Designing a minibinder for an actinomycete response regulator

The target is a response regulator transcription factor from Actinomycetes, possibly just one domain of the full protein.

Target sequence: MLDFRGKKALVIEDDDDIRGLLEIVLSQMGFSVTSLATGRAGLESARSARPDLITLDIGLPDINGVAVLRELRIFHDGKVVMLSARGRQGDIDSAMAAGADAYILKPFRAISLKEELAEIIRR

Starting binder, 75 residues: QNKIKKVEATFTMTNKKTGETKTETKTFEADMKDIMKVLVENGFDFVQISGGDFTFQAKKDDDYNILVVLKREYV

The predicted pose of the binder on its target:
């Protein structure tokens, strides 16, 4: 059940354990995965690799994830999915207005994450 | 120097035939991501993150439903 072979994913997440989990989940979906712990590293990687999917945490240690998203959208038109514990509608609306394709709340279940990511990529 | 990371793994095995459940807890001095990789290599799939805990389930086992809950311990 490898749906996305040939596609590239970039994970930008500072929590080592969540970053490792996302590597596993996205690899199971068939993506070739790069994972990075900072917004700056993520921006550098996105410029060169041009990933088909980026999962982007808001609470990064160096740059707010929404600010990373705004910088990404200067040059990147691939799919960007935000991951956040911030569930206020205002936080969600701000990320979507900045160009996110979806906003997924933490905590999450594997089936929900995979379904949402698959839906985003297919469109 | 470097702090030792500990992971508490709780295995819950439910006998498919009888419904009887056994629970066993083990603690590992290891990174959570390395333990998760070993679980996947041994036929477990990620189920969820909840309350900071990572839940995995055995993909297939003829006799048991096996759940593993991994809990991070910061020292």
């Amino acid at each position: 059940m490898l749906d996305f072979r040939g596609k590239k994913a970039l994970v930008i997440e500072d929590d080592d354990d969540i970053r490792g989990l996302l590597e596993i989940v996205l690899s199971q979906m068939g993506f070739s995965v790069t994972s990075l712990a900072t917004g700056r590293a993520g921006l550098e990687s996105a410029r060169s690799a041009r990933p088909d999917l980026i999962t982007l945490d808001i609470g990064l240690p160096d740059i707010n994830g929404v600010a990373v998203l705004r910088e990404l959208r200067i040059f990147h038109d691939g799919k960007v999915v935000m991951l956040s514990a911030r569930g206020r509608q205002g936080d969600i609306d701000s990320a979507m207005a900045a160009g996110a394709d979806a906003y997924i709340l933490k905590p999450f279940r594997a089936i929900s994450l995979k379904e949402e990511l698959a839906e985003i990529i297919r469109r | 120097q470097n702090k030792i990371k500990k992971v508490e793994a709780t295995f819950t095995m439910t006998n498919k035939k009888t419904g009887e459940t056994k629970t066993e807890t083990k603690t590992f001095e290891a990174d959570m991501k390395d333990i998760m990789k070993v679980l996947v290599e041994n036929g477990f799939d990620f189920v969820q993150i909840s309350g900071g805990d990572f839940t995995f389930q055995a993909k297939k086992d003829d006799d048991y439903n096996i759940l593993v809950v991994l809990k991070r311990e910061y020292v």

The target's site has two parts. A helical stretch presents D16, D17, I18, G20, L21, E23, I24, V25 and Q28, while a nearby loop presents P107, F108 and R109 before entering a helix at A110. The binder meets this surface mainly with its first helix and its third and fourth strands.

All structures and outcomes here are model predictions rather than experimental results. Replacements are always in the binder, and each design is compared with the template, the best design up to that point.

1. Binder I49, in the third strand, touches the target's L21 and F108 and forms a backbone hydrogen bond with F108. Does I49W reduce predicted affinity? Result: No, it raises it, and this design becomes the template. W49 keeps the backbone bond and the F108 contact, leaves L21, and reaches the target's I18, K106 and P107. The broader nonpolar contact probably outweighs binder R72 losing its salt bridge to target D15 and its packing against D17.

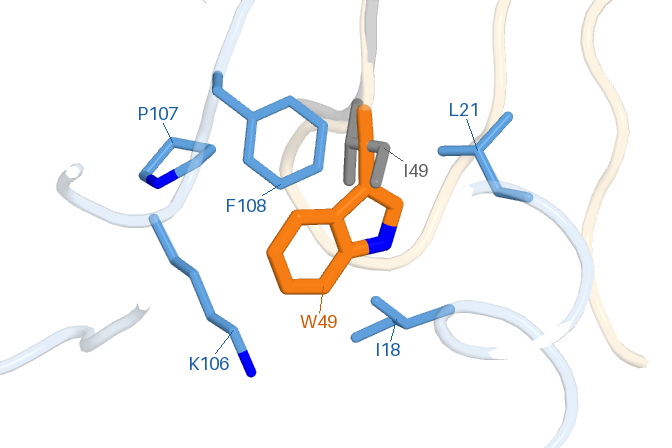
I49W beside target I18, L21, K106, P107 and F108, with the old side chain gray, the new one orange and target residues blue. Dashes in these pictures mark polar contacts in a single prediction; some don't hold up in repeat predictions, and the text doesn't count them.

2. Binder K33, in the helix, lies against target G20 and forms a salt bridge with E23. In the third strand, V47 bonds through its backbone to target A110, and Q48 hydrogen-bonds to target R109. Is K33F with V47A and Q48V predicted to improve on the template? Result: No, it is a large step backward, and the model cannot place the binder reliably. Removing the polar partners of E23 and R109 may be responsible, but the replacements cannot be judged separately.

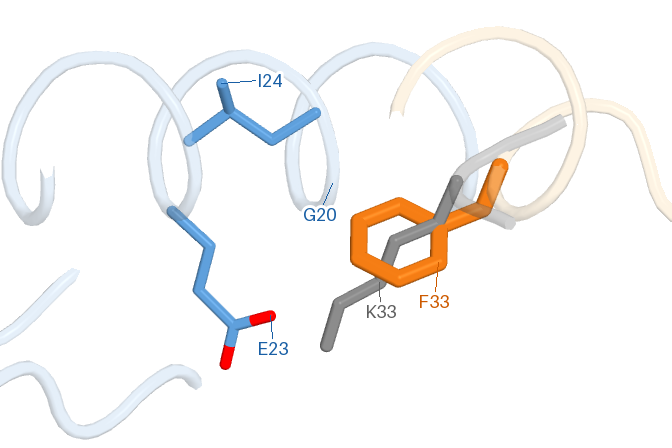
K33F with target G20, E23 and I24.

3. Binder Q48 rests against target R109 and hydrogen-bonds to it, while A58, in the fourth strand, has no lasting target contact. Is Q48E with A58K deleterious to predicted binding? Result: No, it is advantageous, and both replacements enter the template. E48 stays against R109 and now forms a salt bridge with it. Pairing opposite charges is a plausible reason for the gain, although K58, which makes no lasting contact either, could help indirectly.

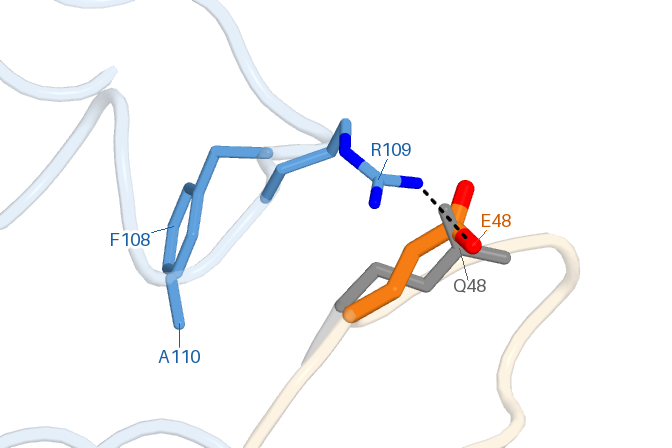
Q48E with target F108, R109 and A110.

4. Binder V47 holds target A110 through a backbone hydrogen bond. Is it correct to say that V47M outperforms the template in predicted binding? Result: Incorrect; the two are on par, and the template stands. M47 makes the same bond, while the salt bridge from binder E48 to target R109 disappears. A contact made by the backbone may explain why a longer side chain adds little.

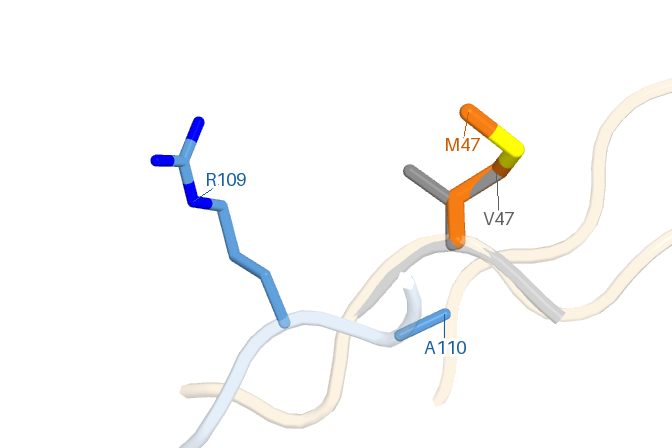
V47M with target R109 and A110.

5. Binder E48 pairs with target R109, and W49 touches target I18, K106, P107 and F108. Do E48Q and W49I, which restore the starting residues, reduce predicted affinity? Result: Yes, they reduce it, so the template is kept. Q48 touches R109 without a salt bridge, and I49 returns to L21 and F108. Binder M36 also loses target I24, though R72 regains its bridge to D15. K58 is still present, so it evidently cannot sustain the earlier gains alone.

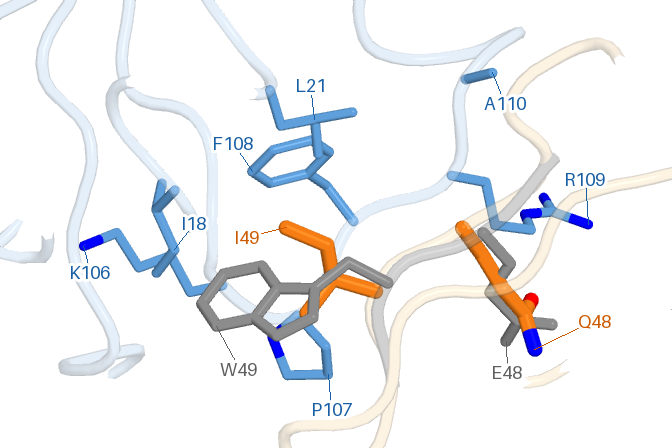
W49I and E48Q with target I18, L21, K106, P107, F108, R109 and A110.

6. Binder W49 spans target I18 and the loop from K106 to F108, while D53, in the fourth strand, has no lasting target contact. Is W49L with D53K predicted to improve on the template? Result: Yes, it is an improvement and becomes the template. L49 touches I18, L21 and F108 and keeps the backbone bond. Binder F54 gains contact with I18, while E48 loses its salt bridge. Leucine may fit this nonpolar patch more snugly. K53 makes no lasting contact, but could help by complementing the acidic site from a distance.

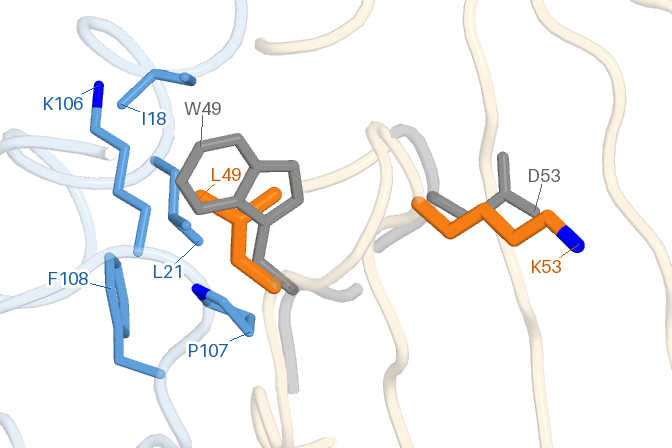
W49L and D53K, with target I18, L21, K106, P107 and F108.

7. Binder K5, in the first strand, forms a salt bridge with target D16, and F46, in the third, sits against target L21, F108 and A110. Is K5R with F46Y deleterious to predicted binding? Result: Yes, severely. R5 keeps the bridge, Y46 adds contact with V25 and a hydrogen bond to the F108 backbone, and E48 regains its bridge. However, binder K37 loses target I24, and L49 loses L21. The hydroxyl may crowd a nonpolar patch, though Y46 is not tested alone.

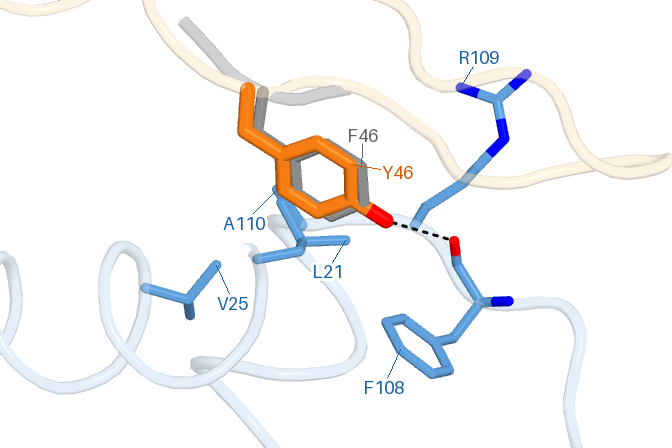
F46Y with target L21, V25, F108, R109 and A110.

8. In the binder's helix, K33 touches target G20 and pairs with E23, while V40 only grazes target I24 and Q28. Is it correct to say that K33M with V40L outperforms the template in predicted binding? Result: Incorrect; it underperforms. M33 touches G20 and I24, L40 also meets I24, and binder R72 gains contacts with D15 and D17. But the E23 bridge is gone, as are the K5 bridge to D16 and the K37 contact with I24. The added nonpolar contact apparently does not repay these losses.

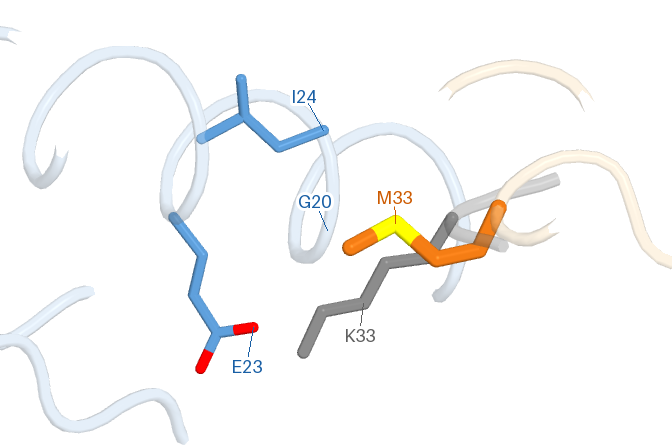
K33M with target G20, E23 and I24.

9. Binder M32, in the helix, rests against target D17, and F56, in the fourth strand, just brushes target L21. Do M32K and F56M reduce predicted affinity? Result: Yes, sharply, and no dependable binding position emerges. A lysine near an aspartate looks attractive, but M32 may be needed for its nonpolar bulk, or F56 may support the binder's fold.

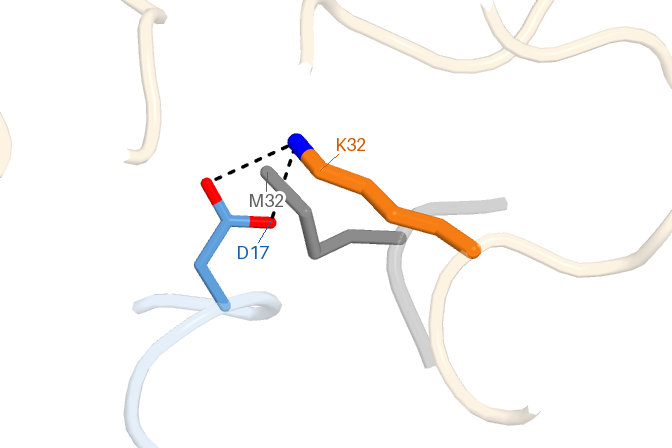
M32K with target D17.

10. Binder V40 lightly contacts target I24 and Q28, and F46 covers target L21, F108 and A110. Is V40M with F46Q predicted to improve on the template? Result: No, it is a large step backward. M40 reaches L21 and I24. Q46 keeps L21 and hydrogen-bonds to the A110 backbone, but loses F108. Binder V47 loses its own bond to A110, M36 loses I24, and K5 loses D16. Exchanging an aromatic ring for a polar amide probably unsettles the hydrophobic center, though M40 may contribute.

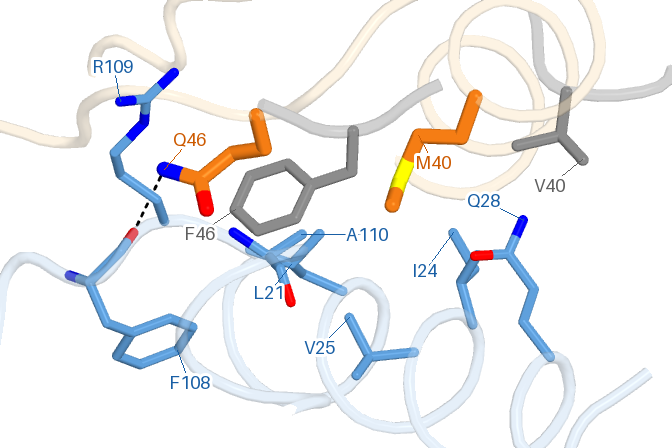
F46Q and V40M with target L21, I24, V25, Q28, F108, R109 and A110.

11. Binder M36, in the helix, lies across target G20, L21 and I24, while S50, in the third strand, grazes target P107. Is M36I with S50G deleterious to predicted binding? Result: Yes, it is deleterious. I36 only skims D17, L21 and I24, and G50 remains marginal at P107. Binder K33 trades G20 and E23 for a backbone hydrogen bond to D17, K5 loses D16, and V40 and F56 gain contact with I24 and L21, respectively. The shorter, branched isoleucine may shift how the helices meet, and glycine may loosen the strand.

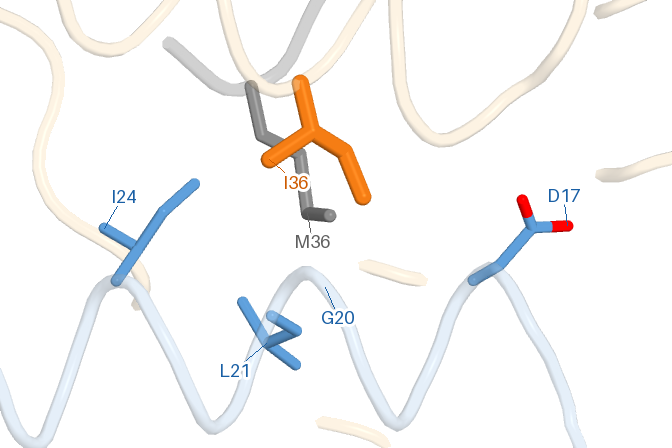
M36I with target D17, G20, L21 and I24.

12. Binder K33 touches target G20 and pairs with E23, and F54, in the fourth strand, contacts target D17, I18 and L21. Is it correct to say that K33E with F54H outperforms the template in predicted binding? Result: Incorrect; it underperforms badly, and the modelled placement is uncertain. Glutamate would face the like charge of E23, and histidine would bring polarity to I18 and L21. Either could explain the loss.

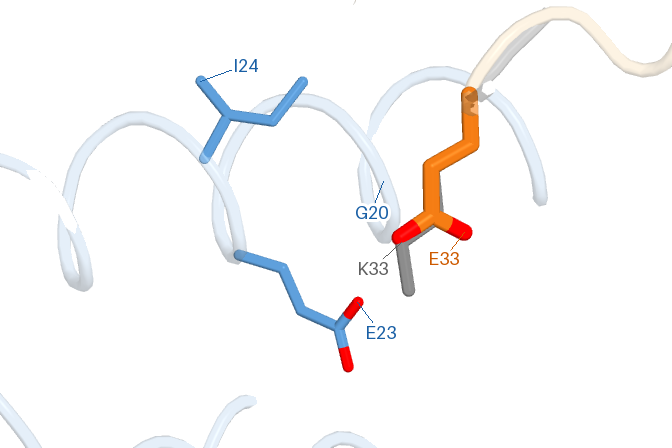
K33E with target G20, E23 and I24.

13. Binder M32 touches target D17, and F46 fills the space by target L21, F108 and A110. Do M32T and F46G reduce predicted affinity? Result: Yes, greatly, and the model settles on no trustworthy complex. Glycine removes the whole ring and probably leaves a gap, while the shorter threonine may weaken the helix contact too.

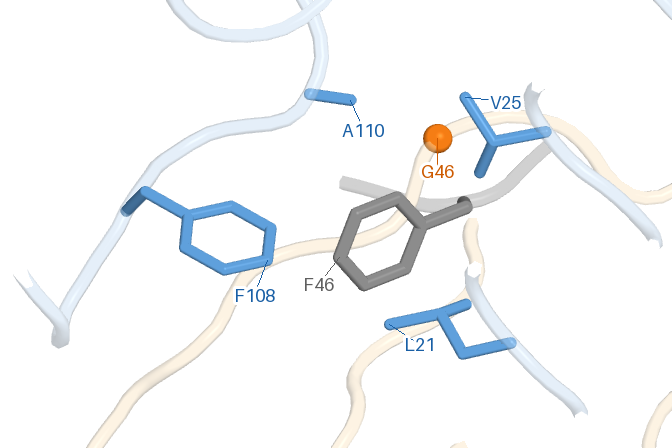
F46G with target L21, V25, F108 and A110, the variant overlaid on the earlier design's pose.

14. Binder V47 bonds to the backbone of target A110, S50 grazes target P107, and E73, in the fifth strand, has no lasting target contact. Is V47M with S50N and E73I predicted to improve on the template? Result: Yes, it is an improvement, and all three are carried forward. M47 keeps the backbone bond, N50 sits more firmly against P107, and I73 makes no lasting contact. V47M alone was neutral in design 4, which points to the other replacements or their combination. Isoleucine suits strands and might steady the fold.

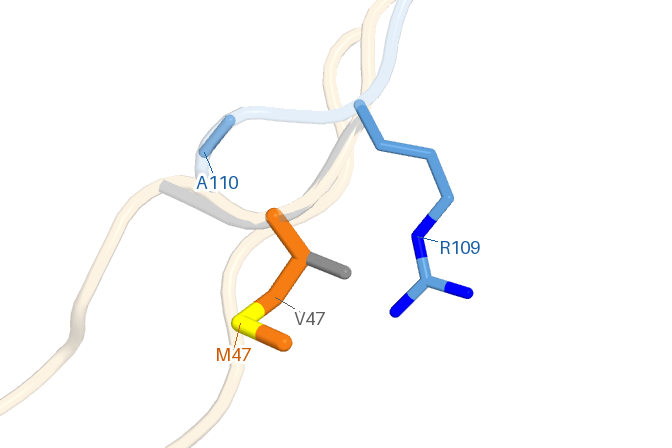
V47M in the three-replacement design, with target R109 and A110.

15. Binder F46 contacts target L21, F108 and A110, and L49 now touches target I18 and F108. Is F46M with L49Q deleterious to predicted binding? Result: Yes, strongly. M46 keeps L21 and A110 but loses F108, while Q49 touches I18, L21 and F108 and retains the backbone bond. Binder K33, M36 and E48 lose their packing against target E23, G20 and R109, respectively. Both the missing ring and an amide among nonpolar residues are likely costs.

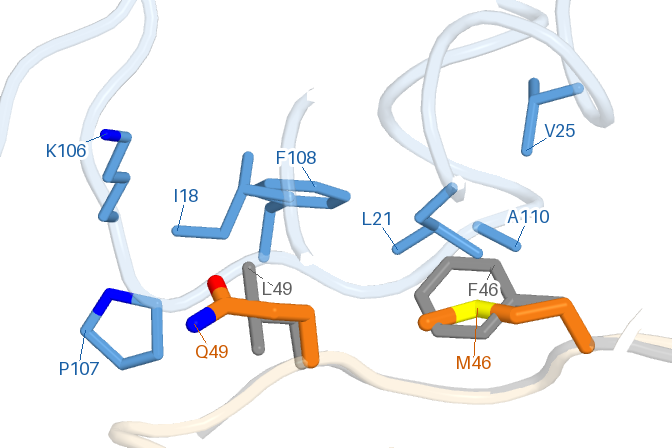
L49Q and F46M with target I18, L21, V25, K106, P107, F108 and A110.

16. Binder E48 rests against target R109, between the residues that bond to the target's backbone. Is it correct to say that E48P outperforms the template in predicted binding? Result: Incorrect; it falls far short, with no reliable docking. Proline lacks a backbone NH and restricts the chain's shape, so it probably distorts the strand that pairs with F108 and A110.

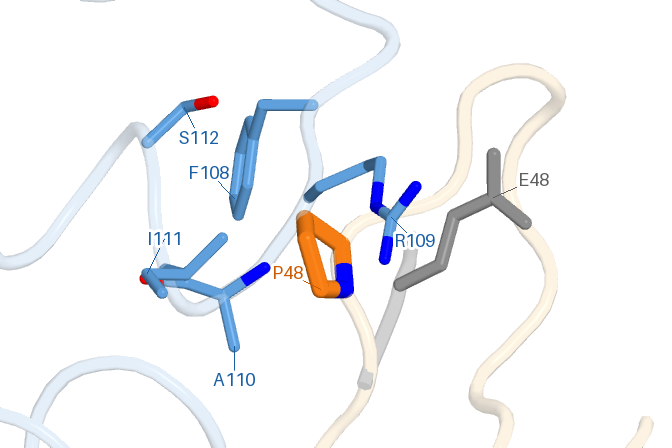
E48P with target F108, R109, A110, I111 and S112, the variant overlaid on the earlier design's pose.

17. Binder K5 now only brushes target D16, V40 grazes target I24 and Q28, and M47 bonds to the backbone of target A110. Do K5H, V40N and M47W reduce predicted affinity? Result: Yes, by a wide margin. H5 has no lasting target contact, N40 hydrogen-bonds to Q28, W47 keeps the backbone bond, and binder M36 loses target G20. These modest changes do not explain so large a drop.

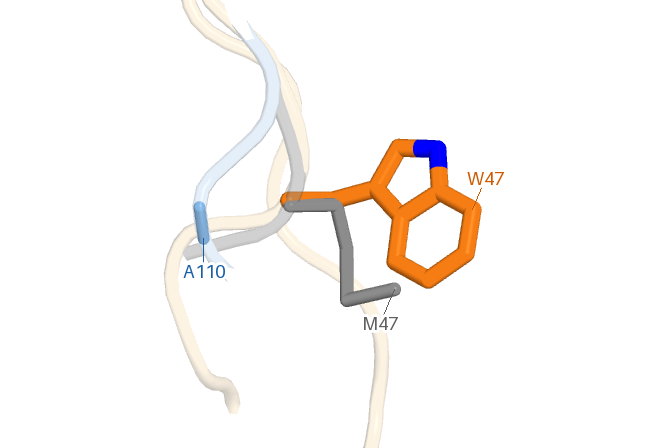
M47W with target A110.

18. Binder N50 sits against target P107. Is N50A predicted to improve on the template? Result: No, the two are roughly equal, and N50 stays. A50 makes only slight contact with P107, which suggests that this contact matters little and is unlikely to account for the gain in design 14.

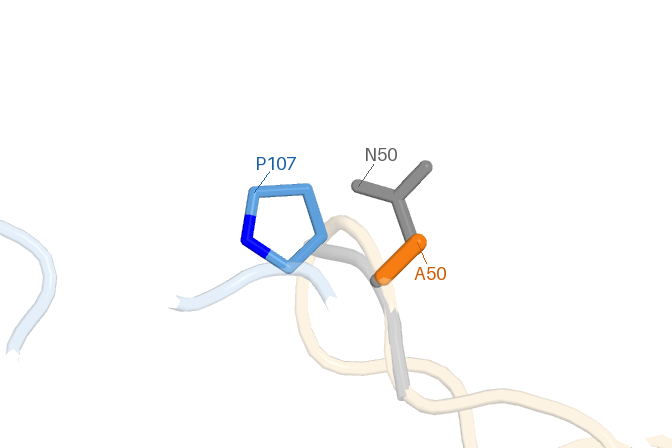
N50A with target P107.

The best design overall is design 14, which differs from the start by V47M, Q48E, I49L, S50N, D53K, A58K and E73I. It is predicted to bind far better than the starting binder, and its interface is modelled with confidence.

Final sequence: QNKIKKVEATFTMTNKKTGETKTETKTFEADMKDIMKVLVENGFDFMELNGGKFTFQKKKDDDYNILVVLKRIYV

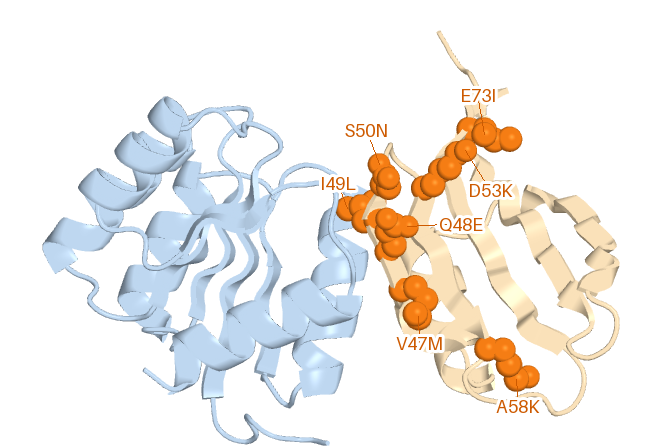
The final complex, with the target pale blue, the binder pale orange and side chains that differ from the start as orange spheres.

The predictions favor a binder with a hydrophobic center against the target's I18, L21 and F108. That means phenylalanine at binder positions 46 and 54, and a nonpolar residue at 49 that reaches I18, with leucine in the best design and tryptophan also beating isoleucine. Every design that replaces F46 fares far worse, although each carries another replacement too. The third strand should keep its backbone bonds from positions 47 and 49 to target A110 and F108. Valine or methionine serves at 47, and asparagine or alanine at 50.

Around this center, the predictions favor binder M32 against target D17 and M36 across G20, L21 and I24, with K37 beside I24. Complementary charges line the edge: binder K33 pairs with target E23, R72 pairs with D17, and E48 lies by R109, although that last salt bridge comes and goes. Binder D31 remains near the like charge of target D17, and no design tests its replacement.

The clearest thing to avoid is proline at binder position 48. Designs with several replacements also argue against polar side chains in the hydrophobic center, removing the positive charge at 33, and shortening M32 or M36. An extra hydrogen bond or nonpolar contact is not enough in these predictions when the surrounding fit suffers.